User: The target is 6,7-dimethyl-8-ribityllumazine synthase from Actinomycetes.

Target sequence: MSKEGLPEISVNGKGRKVAVIAAQWYGKVTDALTERASQTLEEAGAEVTVVRVPGTFELPVACARLADKFDAMIALGVVVRGGTPHFDYVCEGATQGLIQVMVDTGKPIGFGVLTCNTEQEAIDRSGLPGSAEDKGREAAEAVLATLEAIESV

Starting nanobody, numbered sequentially: QVQLVESGGGLVQAGDSLRLSCAASGLTTGIYSMGWFRQAPGREREFVASIFLRNGNTYGTDSVKGRFAISRDNAKNTMYLQMNSLKPEDTAVYYCAAAETSRGKILKTYWGQGTQVTVSS

Predicted starting complex, target first:
Amino acid sequence: MSKEGLPEISVNGKGRKVAVIAAQWYGKVTDALTERASQTLEEAGAEVTVVRVPGTFELPVACARLADKFDAMIALGVVVRGGTPHFDYVCEGATQGLIQVMVDTGKPIGFGVLTCNTEQEAIDRSGLPGSAEDKGREAAEAVLATLEAIESV
Amino acid sequence: QVQLVESGGGLVQAGDSLRLSCAASGLTTGIYSMGWFRQAPGREREFVASIFLRNGNTYGTDSVKGRFAISRDNAKNTMYLQMNSLKPEDTAVYYCAAAETSRGKILKTYWGQGTQVTVSS
């Protein structure tokens, strides 16, 4: 798909405090997601705080406890399918938990939880050289655009 | 216009060291990361290591952790891969890559032509 077919998105983060909450599990990918999200936010002028948690399942509670201190948050994690139903349980729990925090607090949470069948699929979305997608940047851009839209009314 | 030229490959013995260089020209402000990949005969190209240009943070694949180190000389626009304790399994063509973001939706990766590293036992 050509990027020329998508509208340009311009984001402004001046005056915003954003927490980037990233899982430690699958650190090669989550570190890359963190760097891409943080760089995107900083380039837009936002104040960034990075918080690390053990895994994807801890993202909702971290967001819930941090929400009062920040205008928005970005949740970054990787879940790779294994040989047990653990994958589905973690993916659903994290997604539902993050949605609940957004509804309860009224604050945007950038969704950078990669749910993948293989580690390579996660790498391909990480923004590392050779990857197909830059999900950390996408999550940061979405958060800032959402804040702008909400606050313009 | 982004051009990446690798050098420093060669034939070495197991246990030796090599340093690969990637001379970069035409880099745009959208280039945010550079890295090394390798491809052995009959295998898919695999990620080796990368560096983020803004803060210098580096990342490397587990198979080379502790043996390979990526670095960059900003003044010369040159990226390096220091390869220590080389093994025959490291034999491959090594490619320099640079990643460019455009509005955060579609990445473009620029590739060099590759440099051969051969490790004999």
């Amino acid at each position: 798909m050509s990027k020329e077919g998508l509208p340009e998105i311009s984001v402004n983060g001046k005056g915003r405090k954003v927490a980037v909450i990233a899982a430690q599990w699958y650190g090669k990918v989550t570190d890359a997601l963190t760097e891409r999200a943080s760089q995107t936010l900083e380039e837009a002028g936002a104040e960034v705080t990075v918080v690390r948690v053990p895994g994807t399942f801890e993202l909702p509670v971290a967001c819930a406890r941090l929400a009062d201190k920040f205008d928005a948050m970005i949740a970054l994690g990787v879940v790779v399918r294994g040989g047990t139903p653990h994958f589905d349980y973690v993916c659903e729990g994290a997604t539902q938990g993050l949605i609940q925090v957004m509804v309860d607090t009224g604050k945007p949470i950038g969704f950078g939880v990669l749910t993948c069948n293989t580690e390579q699929e996660a790498i391909d979305r990480s923004g590392l050289p050779g990857s197909a997608e830059d999900k950390g940047r996408e999550a940061a851009e979405a958060v800032l655009a959402t804040l702008e839209a909400i606050e313009s009314v | 216009q982004v051009q990446l030229v690798e050098s420093g490959g060669g034939l070495v013995q197991a246990g030796d060291s090599l340093r690969l260089s990637c001379a970069a020209s035409g880099l745009t402000t959208g280039i945010y990361s550079m890295g090394w990949f390798r491809q052995a005969p009959g295998r898919e190209r695999e990620f080796v290591a990368s560096i983020f240009l803004r803060n210098g943070n580096t990342y490397g694949t587990d198979s080379v952790k502790g043996r390979f180190a990526i670095s960059r000389d900003n003044a010369k626009n040159t990226m390096y891969l220091q390869m220590n304790s080389l093994k025959p399994e490291d034999t491959a063509v090594y490619y320099c890559a640079a990643a460019e973001t455009s509005r955060g939706k579609i990445l473009k990766t620029y590739w060099g032509q590759g440099t051969q590293v051969t490790v004999s036992s």

Model: All structures and binding effects here are predictions from modelled interfaces, not measurements.

User: The nanobody's CDR2 residue Phe52 rests against target Ala32, Glu35, Arg36 and Leu128. Is binding preserved with Phe52→Tyr?

Model: Yes, predicted binding is essentially preserved. Tyrosine keeps only the Glu35 contact, and its added hydroxyl brings no evident benefit. The baseline remains the starting design.

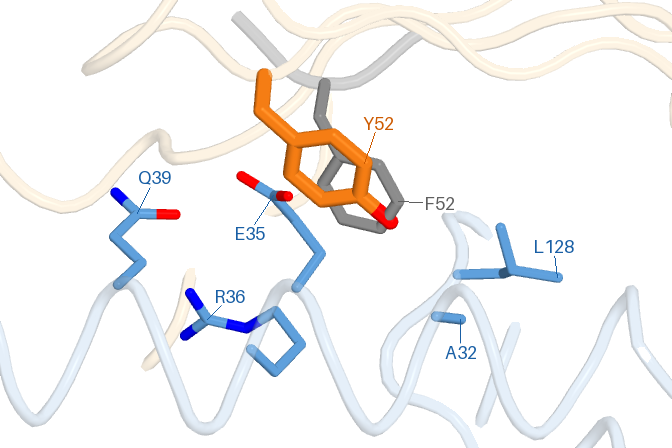
Phe52→Tyr near target Glu35 and Arg36, with the old side chain gray, the new one orange and target residues blue. These views use one predicted model apiece and draw its polar contacts as dashes; the text counts only contacts that most of the models share.

User: In CDR3, Thr101 touches target Arg137, while Gly104 grazes Arg137 and Glu138. Is Thr101→Tyr/Gly104→Ser a stronger binder, a weaker one, or unchanged?

Model: A stronger binder, as predicted. Tyr101 lies against Arg137 and hydrogen-bonds to it, while Ser104 makes no lasting contact. An aromatic ring plausibly suits arginine's flat, charged end, though neither substitution is isolated. This becomes the baseline.

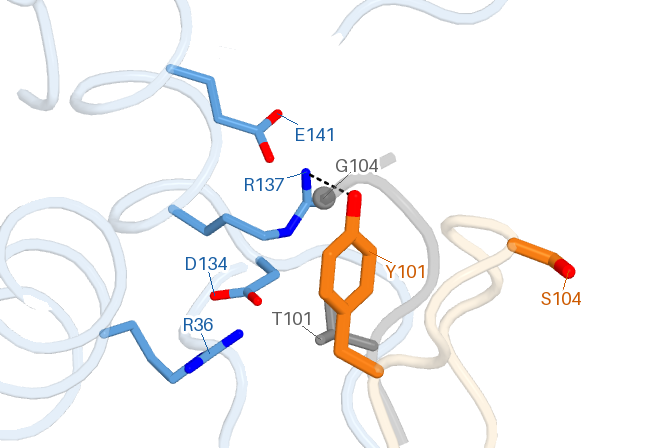
Thr101→Tyr/Gly104→Ser near target Asp134 and Arg137.

User: CDR2's Arg54 contacts target Gln39, and CDR3's Leu107 contacts target Glu133. Could Arg54→Ser/Leu107→Asn weaken the interaction?

Model: Yes, it is predicted to weaken it. Ser54 hydrogen-bonds to Gln39, and Asn107 to target Asp134 and Arg137, but these bonds may not repay the lost charge and nonpolar surface. The nanobody's Asp62 also approaches the like-charged target Glu119.

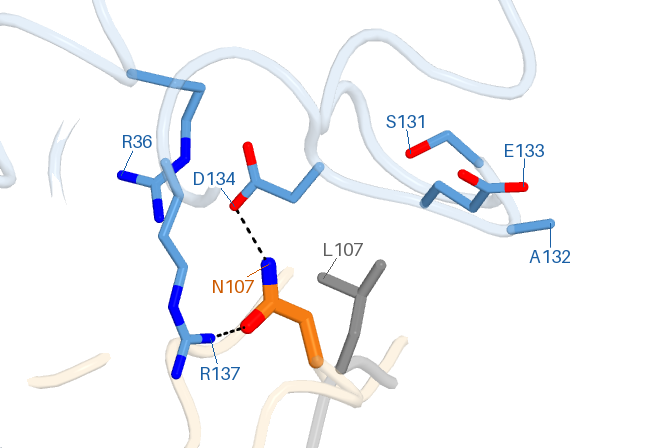
Leu107→Asn near target Glu133, Asp134 and Arg137.

User: Phe52 touches target Ala32, Glu35 and Leu128, and CDR3's Thr109 sits against target Gly130, hydrogen-bonding to its backbone. Which way does binding move with Phe52→Tyr/Thr109→Asp?

Model: Sharply downward in the prediction, with no reliable binding arrangement. Tyr52 alone was tolerated earlier, so suspicion falls on Asp109, whose charge may suit that backbone poorly. The pairing leaves this unproven.

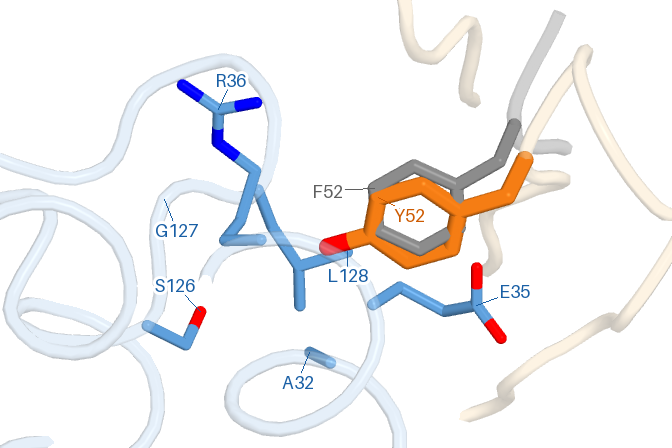
Phe52→Tyr near target Ala32, Glu35 and Leu128.

User: Ser33 in CDR1 and Ser50 in CDR2 both touch target Pro129. What does Ser33→Ala/Ser50→Thr do to affinity?

Model: It raises predicted affinity. Both residues still meet Pro129, Thr50 also reaches target Leu128, and the nanobody's Asn57 settles against target Glu35. Less polar surroundings probably suit the leucine and proline. Both substitutions enter the baseline.

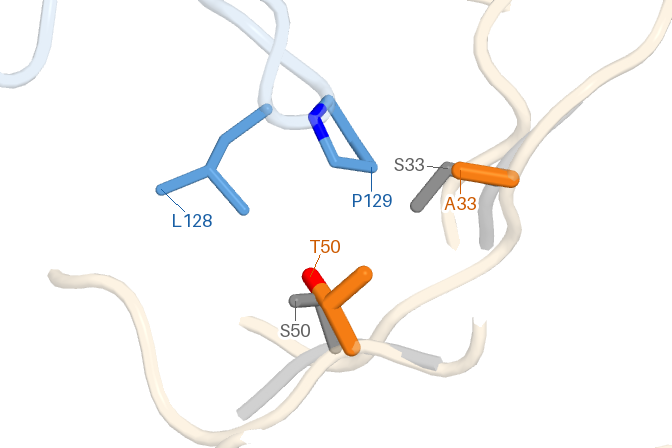
Ser33→Ala/Ser50→Thr beside target Leu128 and Pro129.

User: In this baseline, Phe52 contacts target Ala32 and Glu35. Is Phe52→Tyr worse at binding?

Model: No, it is predicted to be better, and is carried forward. Tyr52 touches Glu35, while contact with target Pro129 passes from Ala33 to Thr109. These shifts do not clearly explain the gain, but a previously neutral substitution can evidently help in a different background.

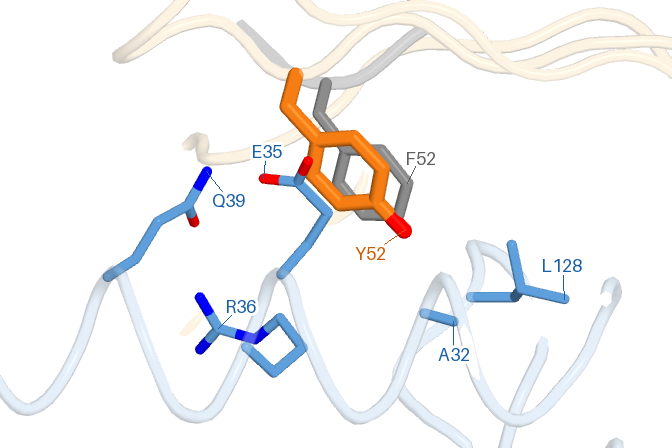
Phe52→Tyr near target Ala32, Glu35 and Arg36.

User: CDR1's Tyr32 lies against target Arg36 and hydrogen-bonds to the target's Gly127 backbone, while Ser104 brushes target Glu8. Does binding survive Tyr32→Thr/Ser104→Gly?

Model: Predicted binding is greatly reduced. Thr32 only skims Arg36 and Gln39, and Gly104 hardly reaches the target. Tyr101 takes over Tyr32's contacts but abandons target Arg137, suggesting that one ring cannot cover both sites. Glycine's flexibility could also contribute.

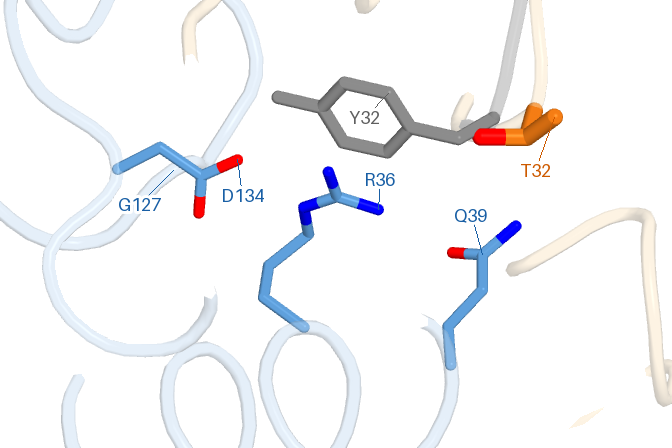
Tyr32→Thr near target Arg36 and Gly127.

User: Tyr52 rests on target Glu35. Which bin fits Tyr52→Asn: stronger, weaker or no change?

Model: A much weaker predicted binder. Asn52 scarcely reaches Glu35, and the nanobody's Tyr59 loses its packing and hydrogen bond there too. The ring at 52 probably both fills space and supports that neighbouring contact.

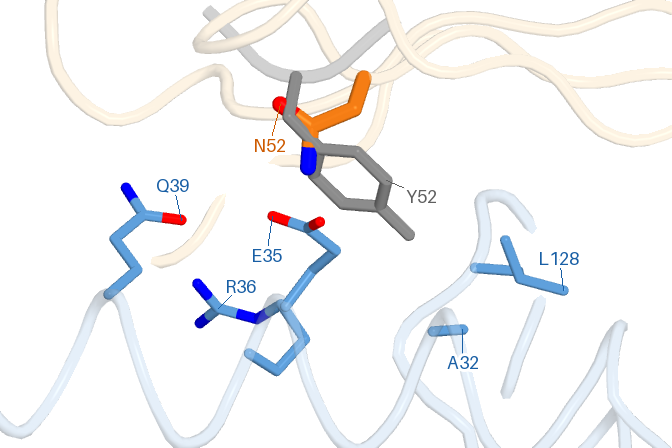
Tyr52→Asn near target Glu35.

User: Alongside Tyr52 on target Glu35, CDR2's Tyr59 touches Asp31 and Glu35, hydrogen-bonding to the latter. Could Tyr52→Lys/Tyr59→Arg weaken binding?

Model: Yes, severely, according to the model, which finds no convincing placement. Positive charges look complementary to these acidic residues, but flexible chains may be poor replacements for two rigid rings.

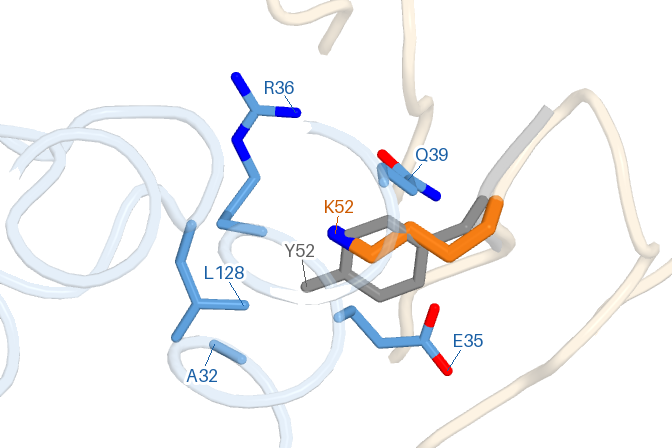
Tyr52→Lys, overlaid on the baseline's pose, near target Glu35.

User: Tyr52 contacts target Glu35, while CDR3's Ile106 has no consistent partner. In which direction does Tyr52→Arg/Ile106→Val move binding?

Model: Predicted binding deteriorates greatly. Arg52 forms salt bridges with target Glu35 and Glu42 and touches Gln39, while Val106 remains uninvolved. However, Tyr59 loses Glu35 and Asn57 stops packing there, so the new charge pairs may come at the expense of the surrounding fit.

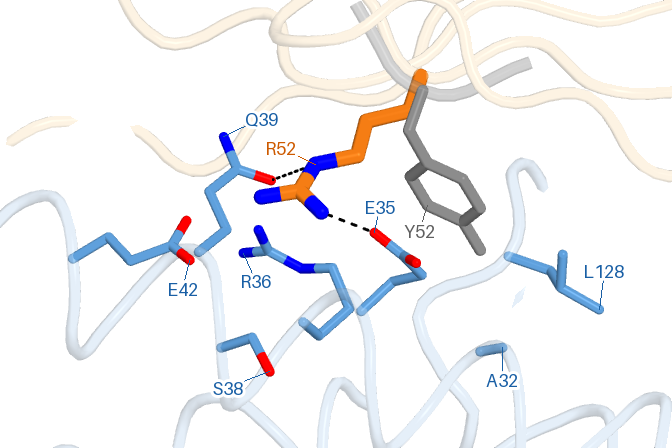
Tyr52→Arg near target Glu35, Gln39 and Glu42.

User: Arg54 touches target Gln39 and forms salt bridges with Glu42 and Glu43. How does Arg54→Lys affect affinity?

Model: Predicted affinity holds steady, although Lys54 merely grazes Glu43. Those particular salt bridges seem dispensable, perhaps because a nearby positive charge suffices. The baseline keeps arginine.

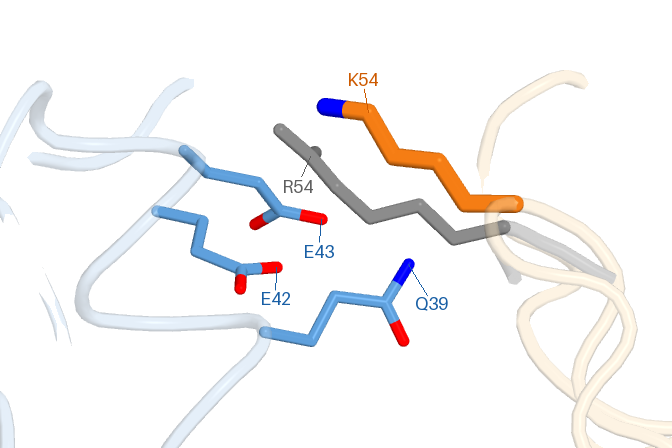
Arg54→Lys near target Gln39, Glu42 and Glu43.

User: Tyr59 touches target Asp31 and hydrogen-bonds to Glu35, and Leu107 lies against target Ala132 and Glu133. Is Tyr59→Leu/Leu107→Tyr worse than the baseline?

Model: Yes, it is predicted to bind worse. Leu59 touches Asp31 and Ala32 but loses Glu35. Tyr107 hydrogen-bonds to target Ser131 and the Leu128 backbone, while Thr109 leaves target Pro129. The missing Glu35 bond is a plausible cost, though either substitution could be responsible.

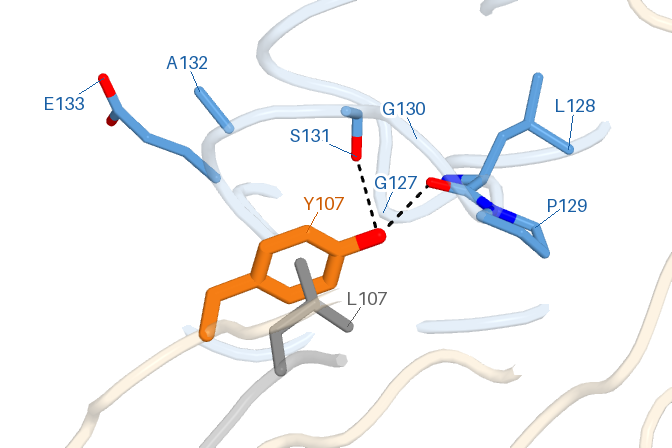
Leu107→Tyr near target Leu128, Ser131 and Ala132.

User: Thr50 touches target Leu128, and Tyr101 packs against target Arg137. Is binding preserved with Thr50→Ser/Tyr101→Phe?

Model: Preserved and improved in the prediction, making this the baseline. Ser50 has no stable contact, and Phe101 stays against Arg137. The contacts do not explain the gain, but they suggest that neither the hydroxyl at 101 nor the methyl at 50 is essential.

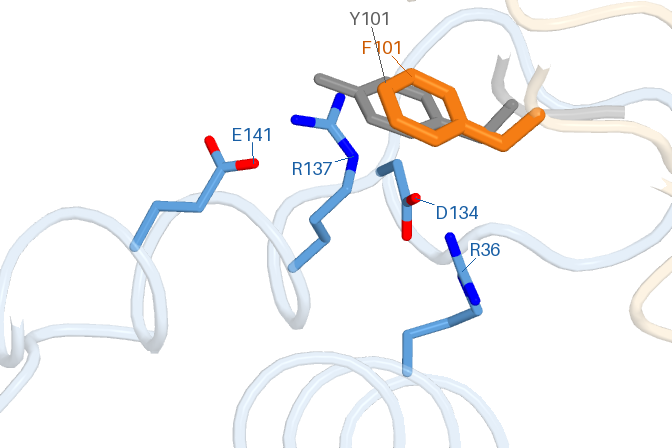
Tyr101→Phe near target Arg137.

User: Tyr59 still contacts target Asp31 and bonds to Glu35, with Phe101 on target Arg137. Is Tyr59→Met/Phe101→Leu stronger, weaker or unchanged?

Model: Far weaker, as modelled. Met59 touches Asp31, Ala32 and Glu35 without the hydrogen bond, and Leu101 still meets Arg137. The nanobody's Lys105 also nears that arginine, risking repulsion. Nonpolar contact alone seems unable to replace this pair of rings.

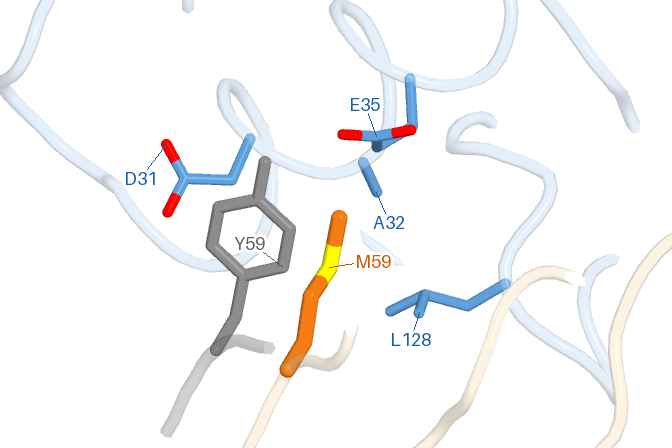
Tyr59→Met near target Asp31, Ala32 and Glu35.

User: Tyr52 sits on target Glu35, while Arg54 now forms salt bridges with Glu35 and Glu42 and touches Ser38 and Gln39. Could Tyr52→Ile/Arg54→Gly weaken the interaction?

Model: Yes, a large loss is predicted, and no dependable pose emerges. Removing a ring and a positive charge together probably leaves too little to hold this acidic helix.

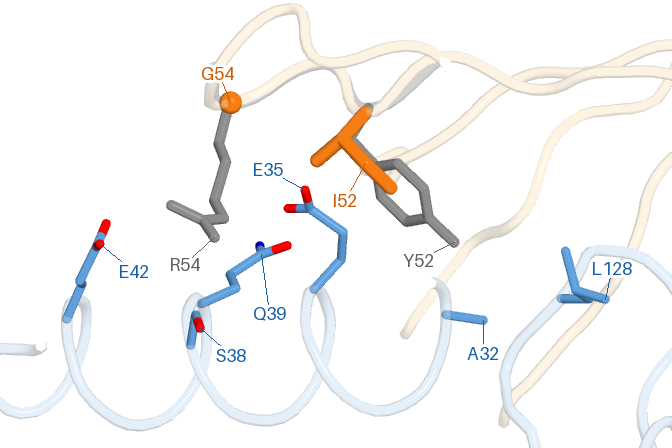
Tyr52→Ile/Arg54→Gly, overlaid on the baseline's pose, near target Glu35, Gln39 and Glu42.

User: Tyr52 contacts target Glu35, and Leu107 contacts target Glu133 and Asp134. Which way does binding go with Tyr52→Trp/Leu107→Thr?

Model: Steeply downward in the prediction. Trp52 spreads across target Ala32, Glu35, Arg36 and Leu128, while Thr107 touches Ser131 and forms a backbone hydrogen bond with Ala132. Tyr59 loses both Asp31 and Glu35, so the larger ring may disturb it, although Thr107 could share the blame.

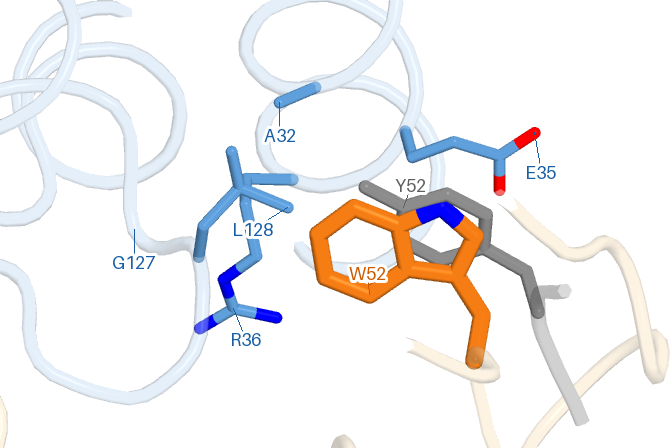
Tyr52→Trp near target Ala32, Glu35, Arg36 and Leu128.

User: With Tyr59 on target Asp31 and Glu35, and Leu107 on target Glu133 and Asp134, what does Tyr59→Leu/Leu107→Val do to affinity?

Model: It lowers predicted affinity greatly, and the nanobody shifts position. Leu59 touches Asp31 and Ala32 but loses Glu35. Val107 contacts target Ser131 through Asp134, with a backbone hydrogen bond to Ala132, while Thr109 leaves Pro129. The extra loop contacts apparently cannot offset these losses.

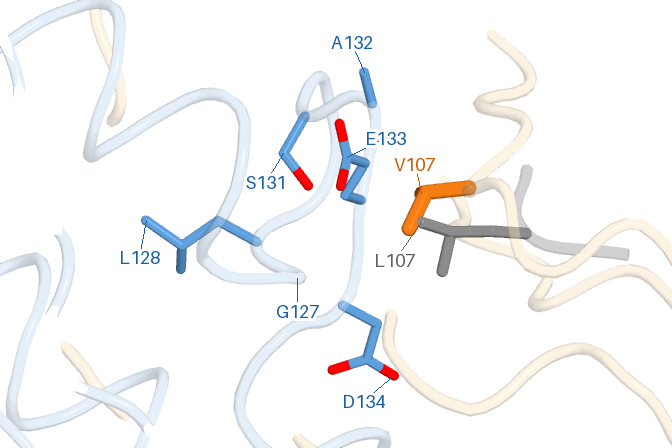
Leu107→Val beside target Ser131, Ala132, Glu133 and Asp134.

User: Which candidate is best overall, and what does this target want?

Model: The best carries Ser33→Ala/Phe52→Tyr/Thr101→Phe/Gly104→Ser relative to the start, with position 50 back at serine. It is predicted to bind far better, with a confidently modelled interface.

Final sequence: QVQLVESGGGLVQAGDSLRLSCAASGLTTGIYAMGWFRQAPGREREFVASIYLRNGNTYGTDSVKGRFAISRDNAKNTMYLQMNSLKPEDTAVYYCAAAEFSRSKILKTYWGQGTQVTVSS

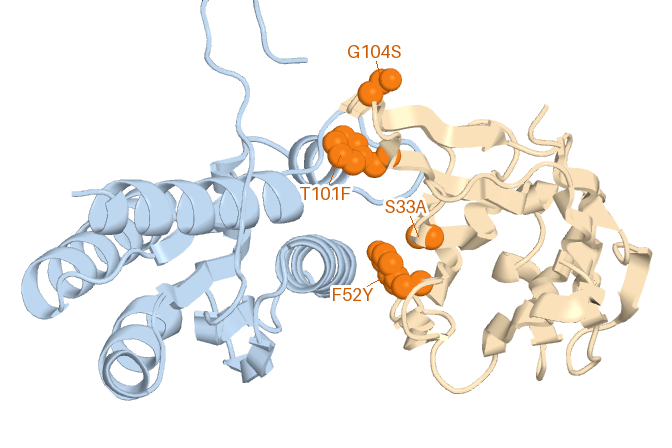
The whole final complex, with the target pale blue, the nanobody pale orange and side chains differing from the start as orange spheres.

The predictions favor tyrosines at nanobody positions 52 and 59 against target Glu35, with hydrogen bonds from Tyr59, Asn55 and Asn57. Nearby, position 54 appears to suit a positive side chain, either arginine or lysine. They also favor Tyr32 bridging target Arg36 and Gly127, and an aromatic ring at 101 against target Arg137.

Along the target's Leu128–Asp134 loop, the favored design keeps framework Phe47 on Leu128, Phe37 and Ala99 on Pro129, Thr109 bonded to the Gly130 backbone, and Leu107 against Glu133 and Asp134. Positions 33 and 50 stay small.

The predictions argue against trading the rings for smaller or charged residues, enlarging 52 to tryptophan, putting aspartate at 109 or replacing Leu107, though most of that evidence comes from paired substitutions. Above all, they favor preserving the arrangement around target Glu35 over adding hydrogen bonds or salt bridges that disrupt it.